A lone phenylalanine sits amid a crowd of arginines on one face of our target, an HTH hxlR-type domain-containing protein. Its ring is flat and oily, while the side chains around it are mostly polar or positively charged. The candidate partner for this surface is a helical minibinder of 63 residues.

The target sequence is: MKRSATGCSVEEAMRLLGGRWRLLVVSYLLDGPKRFNDLRRDIPGISQRMLTLDLRSLEQVGLVQRTVFAEVPVKVEYQLTEDGQRLRPIVEIMRDFGLWLKTRPERETGRRLIAAVEEGAGNGVPRNV

The binder starts as: DDDDEFMRTLEALGRAYARRHGLDPDDPRVREDFEDMAAAFFIGRGGDDEEDLRAFRRFLERQ

Computed backbone of the complex, before any changes:
Amino acid sequence: MKRSATGCSVEEAMRLLGGRWRLLVVSYLLDGPKRFNDLRRDIPGISQRMLTLDLRSLEQVGLVQRTVFAEVPVKVEYQLTEDGQRLRPIVEIMRDFGLWLKTRPERETGRRLIAAVEEGAGNGVPRNV
Amino acid sequence: DDDDEFMRTLEALGRAYARRHGLDPDDPRVREDFEDMAAAFFIGRGGDDEEDLRAFRRFLERQ
């Protein structure tokens, strides 16, 4: 290891779940099997190429599987594997944290606290500032 | 850019596929079904776009 590979379990999880959309894709699959365009509709703003890459990654690591139906054209559904279902508590924690972020006290309160700690702009200015 | 060319090619393939099967290429359900099939094909490959498109054309001919 040239740099500190943190060796941390959180880093390993982030390698699987990182990215703008991947955990969100998982969250919609917790509701049951979905076709590709169902997921595109569930996630406004995800491009077809980005969803393809996220599903590929999730499938490659065994968190998502697909079921192929012999039709014309071939019909395919995606669903979480047993391993993928382990993500449910993580999705729930992320959702709860997101709700807290939306409803937390306004930043003006935090800004006012910081100003009071600095003893006003004219006094108590940190050395480097 | 390469993504625009790739998507333009997929749209052309989808329209040709629809016409070959007697389907309306402007019907949203026909387009969605094709897109779902195409996505499944490319999710399983992950290779060079040109090679994957050639393989996809052959796959479509057998459908």
């Amino acid at each position: 290891m040239k740099r500190s590979a943190t060796g941390c379990s959180v880093e390993e999880a982030m390698r699987l779940l990182g990215g703008r959309w991947r955990l969100l894709v998982v969250s919609y699959l917790l509701d049951g099997p979905k076709r590709f365009n169902d997921l595109r509709r569930d996630i406004p703003g995800i491009s077809q190429r980005m969803l393809t890459l996220d599903l590929r990654s999730l499938e490659q690591v065994g968190l998502v599987q697909r079921t192929v139906f012999a039709e014309v054209p071939v019909k395919v559904e995606y669903q979480l594997t047993e391993d993928g279902q382990r993500l449910r508590p993580i999705v729930e924690i992320m959702r709860d944290f997101g709700l807290w972020l939306k409803t937390r006290p306004e930043r003006e309160t935090g800004r006012r606290l910081i100003a009071a700690v600095e003893e006003g702009a004219g006094n108590g200015v940190p050395r480097n500032v | 850019d390469d993504d625009d060319e790739f998507m333009r090619t997929l749209e052309a393939l989808g329209r040709a596929y629809a016409r070959r099967h007697g389907l309306d290429p402007d019907d949203p359900r026909v387009r969605e079904d094709f897109e779902d099939m195409a996505a499944a094909f490319f999710i399983g490959r992950g290779g060079d776009d040109e090679e994957d498109l050639r393989a996809f054309r052959r796959f479509l001919e057998r459908q």

Nothing here is measured: the structures and every change in binding come from a computer's predictions. A script chooses the replacements, and each design is built on the running best and compared with it. The starting binder holds that place at first, although it cannot be placed on the target with any certainty.

The first design makes two replacements, D3Y in the binder's first helix and F34Y in its second, and computed binding goes down. One trades a negative charge for an aromatic ring, and the other adds a hydroxyl to an existing ring. Neither version has a dependable position on the target, so contacts cannot explain the difference. The starting binder stays.

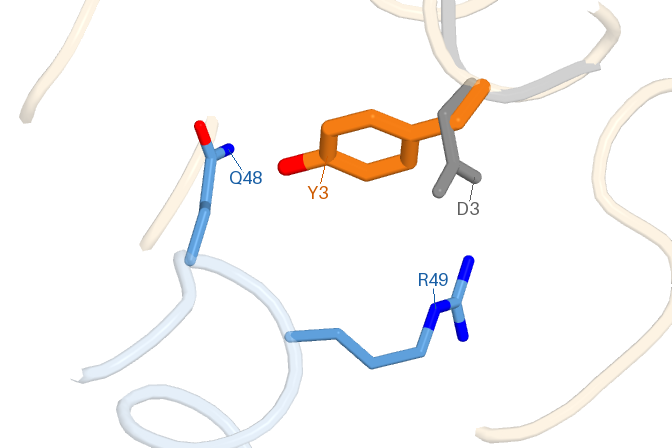
D3Y near target Gln48 and Arg49, with the old binder laid onto the new pose, the old side chain in gray, the new one in orange and target residues in blue. These views use one predicted model apiece and draw its polar contacts as dashes; only those that persist from model to model count as bonds in the text.

With D33L, in the second helix, computed binding also falls. Leucine is close to aspartate in shape but has no charge, and giving up an acid could be costly against so many arginines. That is only a guess, since the binder's placement is still uncertain, and the replacement is dropped.

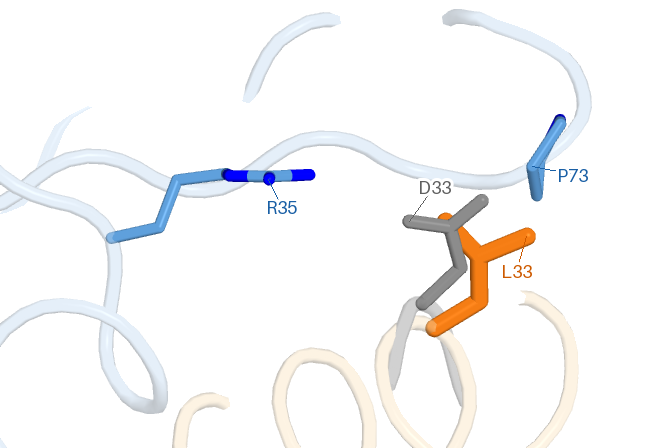
D33L, shown with target Arg35 and Pro73.

The next design pairs M7E in the first helix with F42L in the second. Computed binding rises sharply, and the binder now has a well-defined position. Its Glu7 forms a salt bridge, a pairing of opposite charges, with target Arg40, while the backbone of its Leu42 hydrogen bonds to target Arg56. The acid plausibly anchors the first helix, and the smaller leucine may help the second settle, but their shares cannot be separated. This becomes the running best.

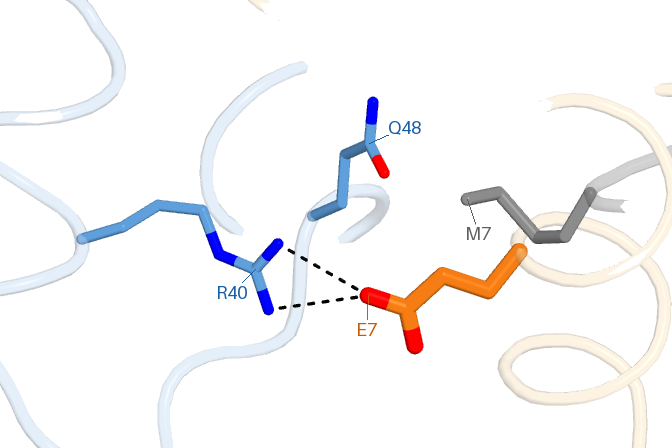
M7E, shown with target Arg40 and Gln48.

Combining D3L with I43M sends computed binding far down. In the running best, binder Asp3 hydrogen bonds to target Ser47 and forms a salt bridge with target Arg49. Binder Ile43, late in the second helix, nestles against the target's Thr52, Leu55, Arg56 and Tyr78. Leucine cannot reproduce the polar contacts, and methionine is longer and floppier than isoleucine. Either could be why this design has no reliable placement.

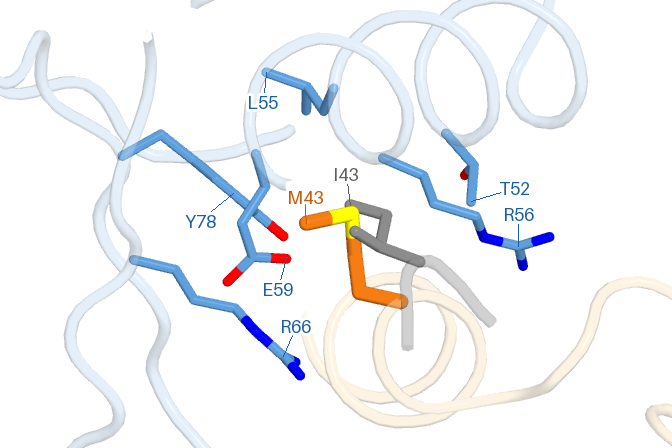
I43M among target Thr52, Leu55, Arg56, Glu59, Arg66 and Tyr78.

E32H and E35Y, both in the second helix, bring another large fall in computed binding. Binder Glu32 had paired with target Arg41, and binder Glu35 had paired with target Arg40 while resting against the target's Phe36, Asn37 and Gln48. With rings in place of both acids, the binder's position becomes uncertain. Lost charge pairing is a likely cause, though the added bulk may contribute.

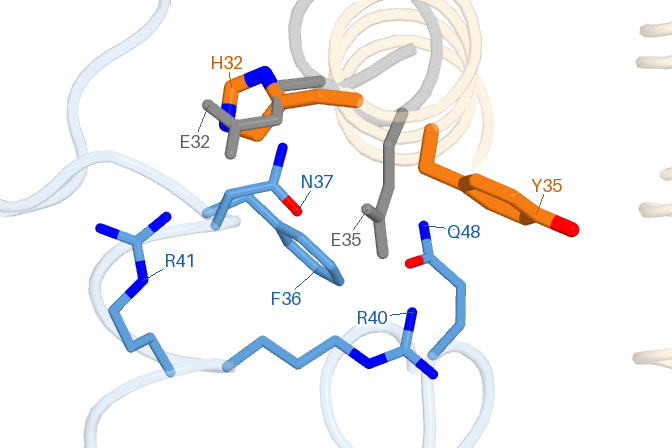
E32H and E35Y, with target Phe36, Asn37, Arg40, Arg41 and Gln48.

R45Q changes the loop after the second helix, and computed binding goes up. Both residues hydrogen bond to target Arg56 through the binder's backbone, so the contact itself does not explain the gain. One reasonable reading is that glutamine stays polar and flexible while easing repulsion from the nearby target arginines. Gln45 joins the running best.

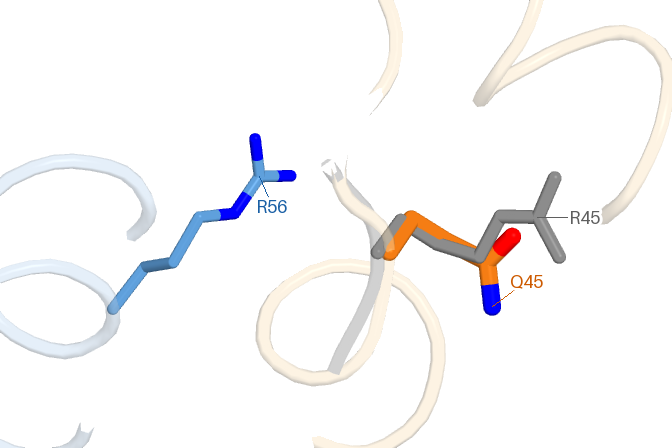
R45Q beside target Arg56.

One position earlier, at the end of the second helix, G44E lowers computed binding. The glycine only grazed target Arg66, whereas the glutamate lies against it and makes a salt bridge. On contacts alone, that would look like progress. Glycine can adopt backbone angles that other residues find awkward, which often matters where a helix ends, so the new pairing may come at too high a price. The binder keeps Gly44.

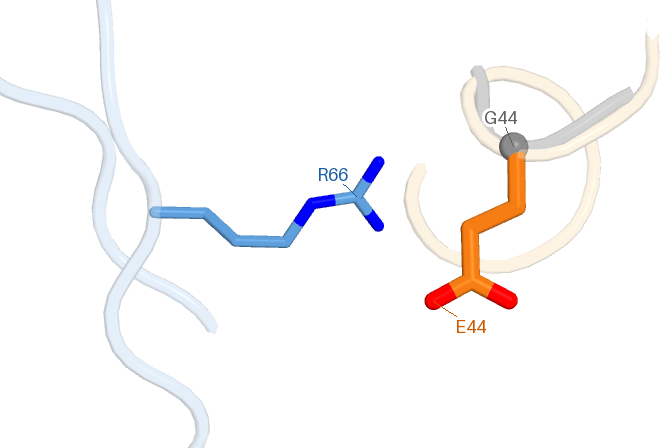
G44E beside target Arg66.

Near the start of the first helix, D2Y makes computed binding drop steeply. Aspartate and tyrosine each merely brush target Arg49, so the contacts offer no real account of such a large effect. A bulky ring may be poorly tolerated at this end of the helix.

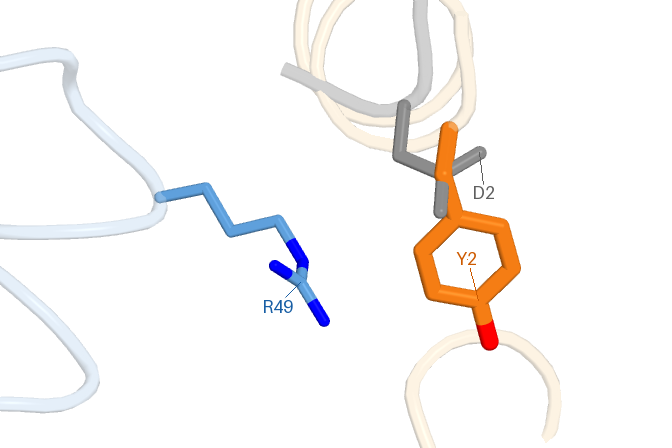
D2Y beside target Arg49.

The following design puts two tyrosines into the first helix, F6Y and E7Y, and computed binding goes down a long way. Binder Phe6 had leaned on target Arg49, and binder Glu7 had held the salt bridge to target Arg40. Now the complex has no trustworthy arrangement. Exchanging an acid for a ring is the more drastic change chemically, but this design alone cannot assign the blame.

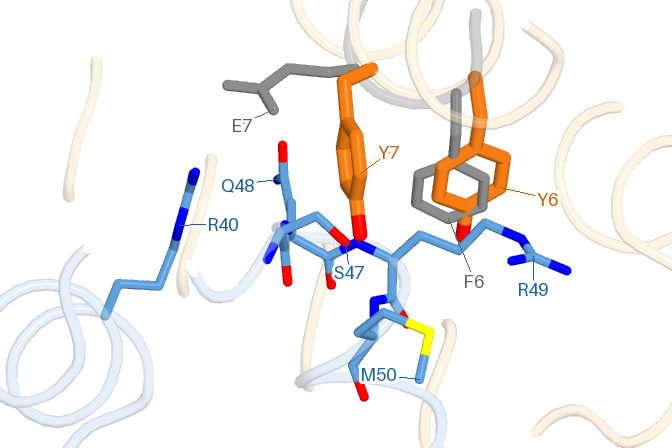
F6Y and E7Y, with the variant laid onto the earlier design's pose, near target Arg40, Ser47, Gln48, Arg49 and Met50.

D36N, in the middle of the second helix, leaves computed binding essentially unchanged. The aspartate had a salt bridge to target Arg35 and hydrogen bonded to both the side chain and backbone of target Asn37. Asparagine gives up the salt bridge but keeps the bond to that backbone, and binder Glu35 picks up a hydrogen bond to target Asn37. The losses and gains may roughly cancel. The running best retains Asp36.

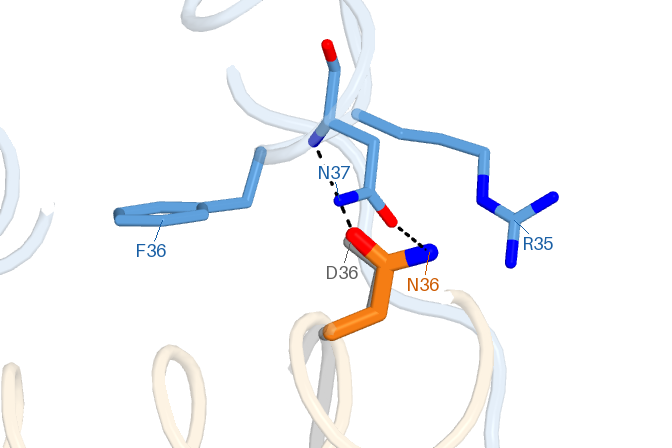
D36N, shown with target Arg35, Phe36 and Asn37.

Tried by itself, F6Y raises computed binding. Tyrosine rests on target Arg49 just as phenylalanine did. Elsewhere, binder Ile43 gains contact with target Arg66, and binder Glu32 stops pressing against target Asn37. The more polar ring may suit the arginine, or it may shift the whole binder a little. Tyr6 is carried forward, and its success points to E7Y as the harmful half of the earlier tyrosine pair.

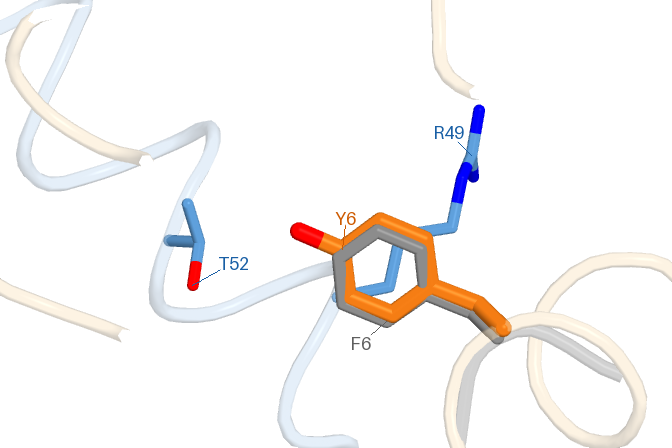
F6Y, shown with target Arg49 and Thr52.

When L42F and I43D go in together, computed binding plunges. Binder Leu42 had offered its backbone to target Arg56, and binder Ile43 had filled a patch formed by the target's Phe36, Thr52, Leu55, Arg56, Arg66 and Tyr78. The new design cannot be placed reliably. Even with arginines nearby, this largely nonpolar patch is probably a poor home for aspartate, although restoring the binder's original Phe42 may also hurt.

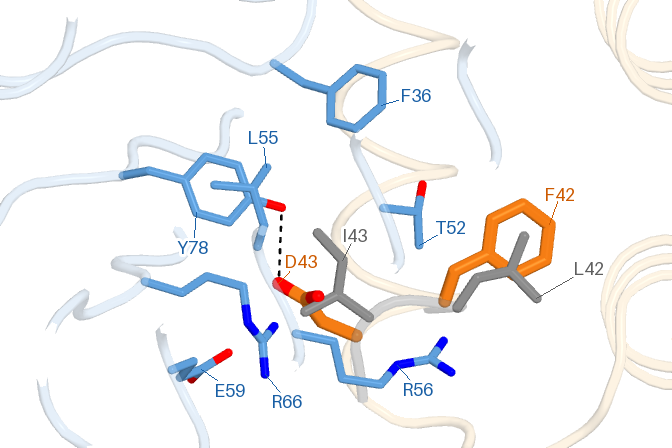
L42F and I43D, with target Phe36, Thr52, Leu55, Arg56, Glu59, Arg66 and Tyr78.

Back in the loop, Q45Y takes computed binding down. The backbone hydrogen bond to target Arg56 disappears, and the tyrosine finds no lasting contact of its own. Binder Glu32 and Glu35 settle against target Asn37 and Phe36, respectively, but apparently that does not compensate. The ring may bend the loop away from a useful shape, and the binder keeps Gln45.

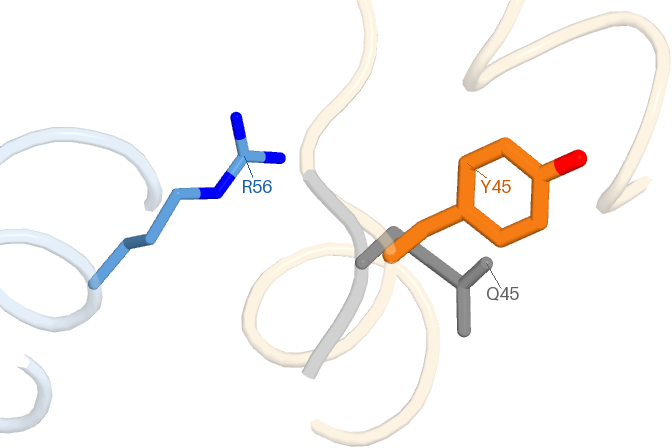
Q45Y, shown with target Arg56.

Y6E puts another acid into the first helix, and computed binding falls heavily. The ring that lay against target Arg49 is gone, and the binder no longer has a clear position. Glutamate might seem a natural partner for arginine, but this spot appears to call for a broad, flat surface, which both phenylalanine and tyrosine supply. Tyr6 stays.

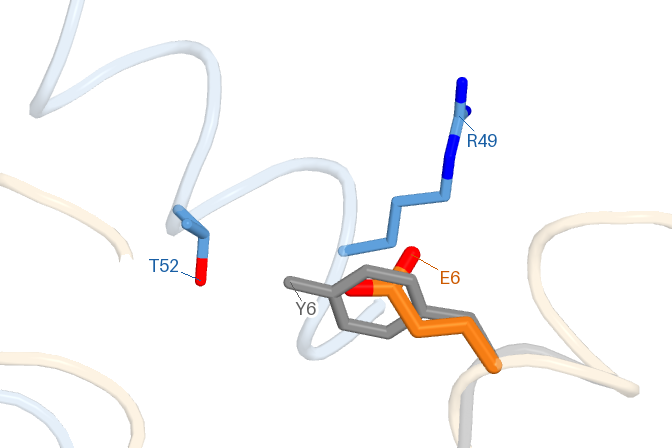
Y6E, with the variant laid onto the earlier design's pose, near target Arg49 and Thr52.

D3V together with Q45M also reduces computed binding. Methionine preserves the loop's backbone bond to target Arg56, but valine keeps none of the aspartate's hold on target Ser47 and Arg49. Binder Glu7 loses its salt bridge to target Arg40 as well, while binder Asp33 gains one to target Arg35. The pattern suggests a loosened first helix, though neither replacement is tested alone.

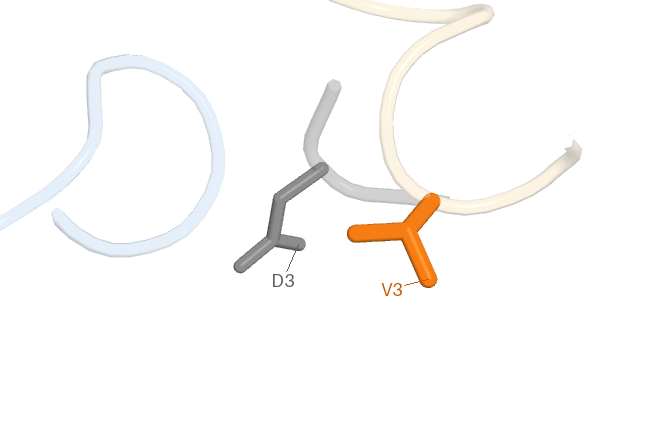
D3V, with the old binder laid onto the new pose and no target residue close enough to be drawn.

A39G and I43V shrink two side chains in the second helix, and computed binding declines. Binder Ala39 had sat against target Phe36, which glycine hardly reaches. Valine keeps much of the isoleucine's patch, but no longer presses on target Arg56 or Arg66. Farther away, binder Glu35 loses its salt bridge to target Arg40. The smaller pair probably fits less snugly, and neither is kept.

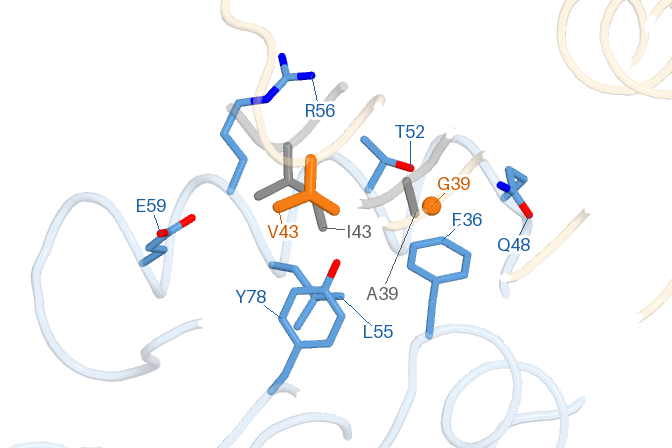
A39G and I43V, with target Phe36, Gln48, Thr52, Leu55, Arg56, Glu59 and Tyr78.

With D36P in the second helix and D49N in the third, computed binding goes far down, and the binder's placement turns uncertain. Binder Asp36 had hydrogen bonded to target Asn37, and binder Asp49 had formed a salt bridge with target Arg49. Proline tends to disrupt helices and lacks a polar side chain, making it a plausible culprit, but the charge lost from the third helix could matter too.

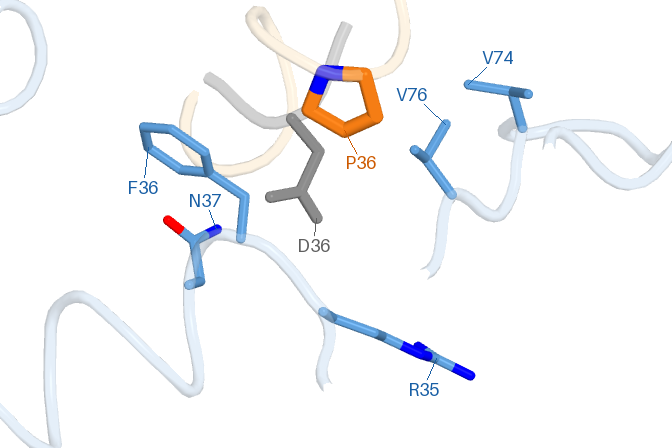
D36P, shown with target Arg35, Phe36, Asn37, Val74 and Val76.

D2A and E32A turn two acids into alanines, and computed binding climbs. Binder Ala2 only skims target Arg49, as the aspartate did. Binder Ala32 gives up a salt bridge to target Arg41 and a backbone hydrogen bond to target Asn37. Binder Glu35, however, now rests on target Phe36 and hydrogen bonds to the Asn37 side chain, taking over from binder Asp36. That rearrangement, or alanine's liking for helices, may account for the gain, though neither replacement can be credited alone. Both enter the running best.

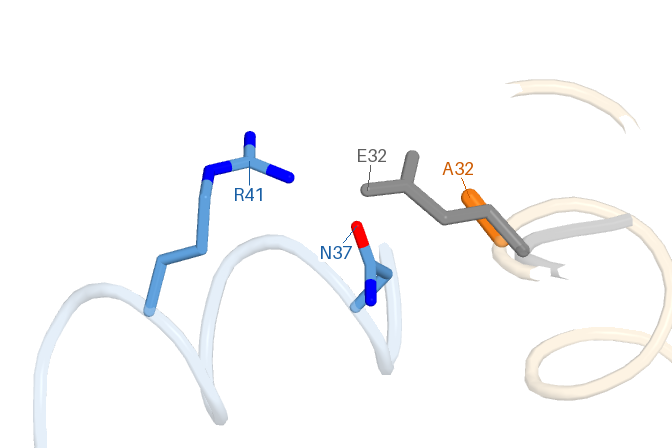
E32A, shown with target Asn37 and Arg41.

In the third helix, D52E lengthens an acid by one carbon, and computed binding goes down. Both side chains form a salt bridge with target Arg56, and binder Glu35 even gains contact with target Gln48, so the contacts leave the loss unexplained. The binder keeps Asp52.

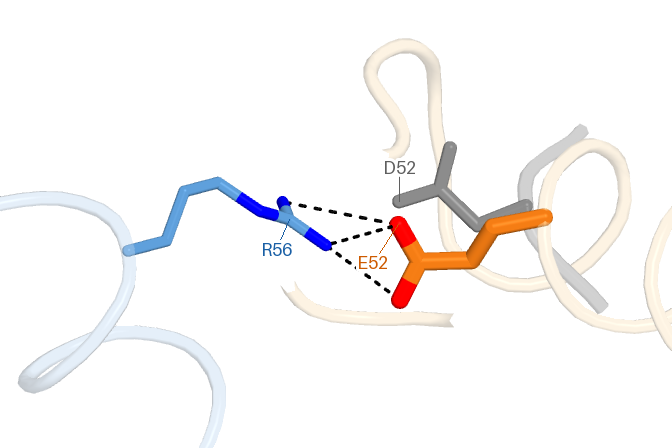
D52E beside target Arg56.

The best design overall is therefore the one that adds the two alanines. It carries D2A, F6Y, M7E, E32A, F42L and R45Q, its interface is predicted with confidence, and its computed binding is far above that of the starting binder.

Its sequence is: DADDEYERTLEALGRAYARRHGLDPDDPRVRADFEDMAAAFLIGQGGDDEEDLRAFRRFLERQ

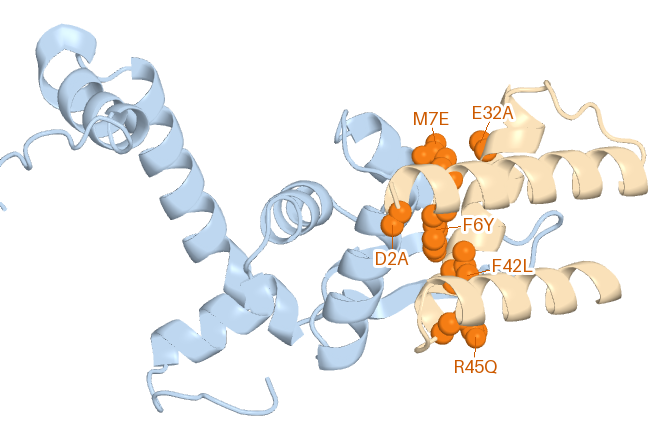
The whole final complex, with the target in pale blue, the binder in pale orange and the side chains that differ from the start as orange spheres.

For this target, the predictions favor well-placed acids around a small nonpolar center. That center is the binder's Ala39, against target Phe36, and its Ile43, against the target's Thr52, Leu55, Arg56, Arg66 and Tyr78. Around it, binder Asp3 and Asp49 pair with target Arg49, binder Glu7 and Glu35 with target Arg40, and binder Asp52, preferred over glutamate, with target Arg56. Binder position 6 does best with tyrosine lying on target Arg49, and position 36 accepts aspartate or asparagine, either of which can hydrogen bond to the backbone of target Asn37. Where the second helix ends, the binder's backbone bonds to target Arg56 and Arg66, and the favored residues there are Leu42, Gly44 and a neutral, polar Gln45.

The predictions discourage tyrosine at binder positions 2 and 45, and probably at 7. Designs that replace Asp3, Glu35 or Ile43, or put proline into the second helix, all lose computed binding, though each carries a second replacement. Negative charge is not favored everywhere: glutamate hurts at binder positions 6 and 44, and the best design does without the acids at 2 and 32.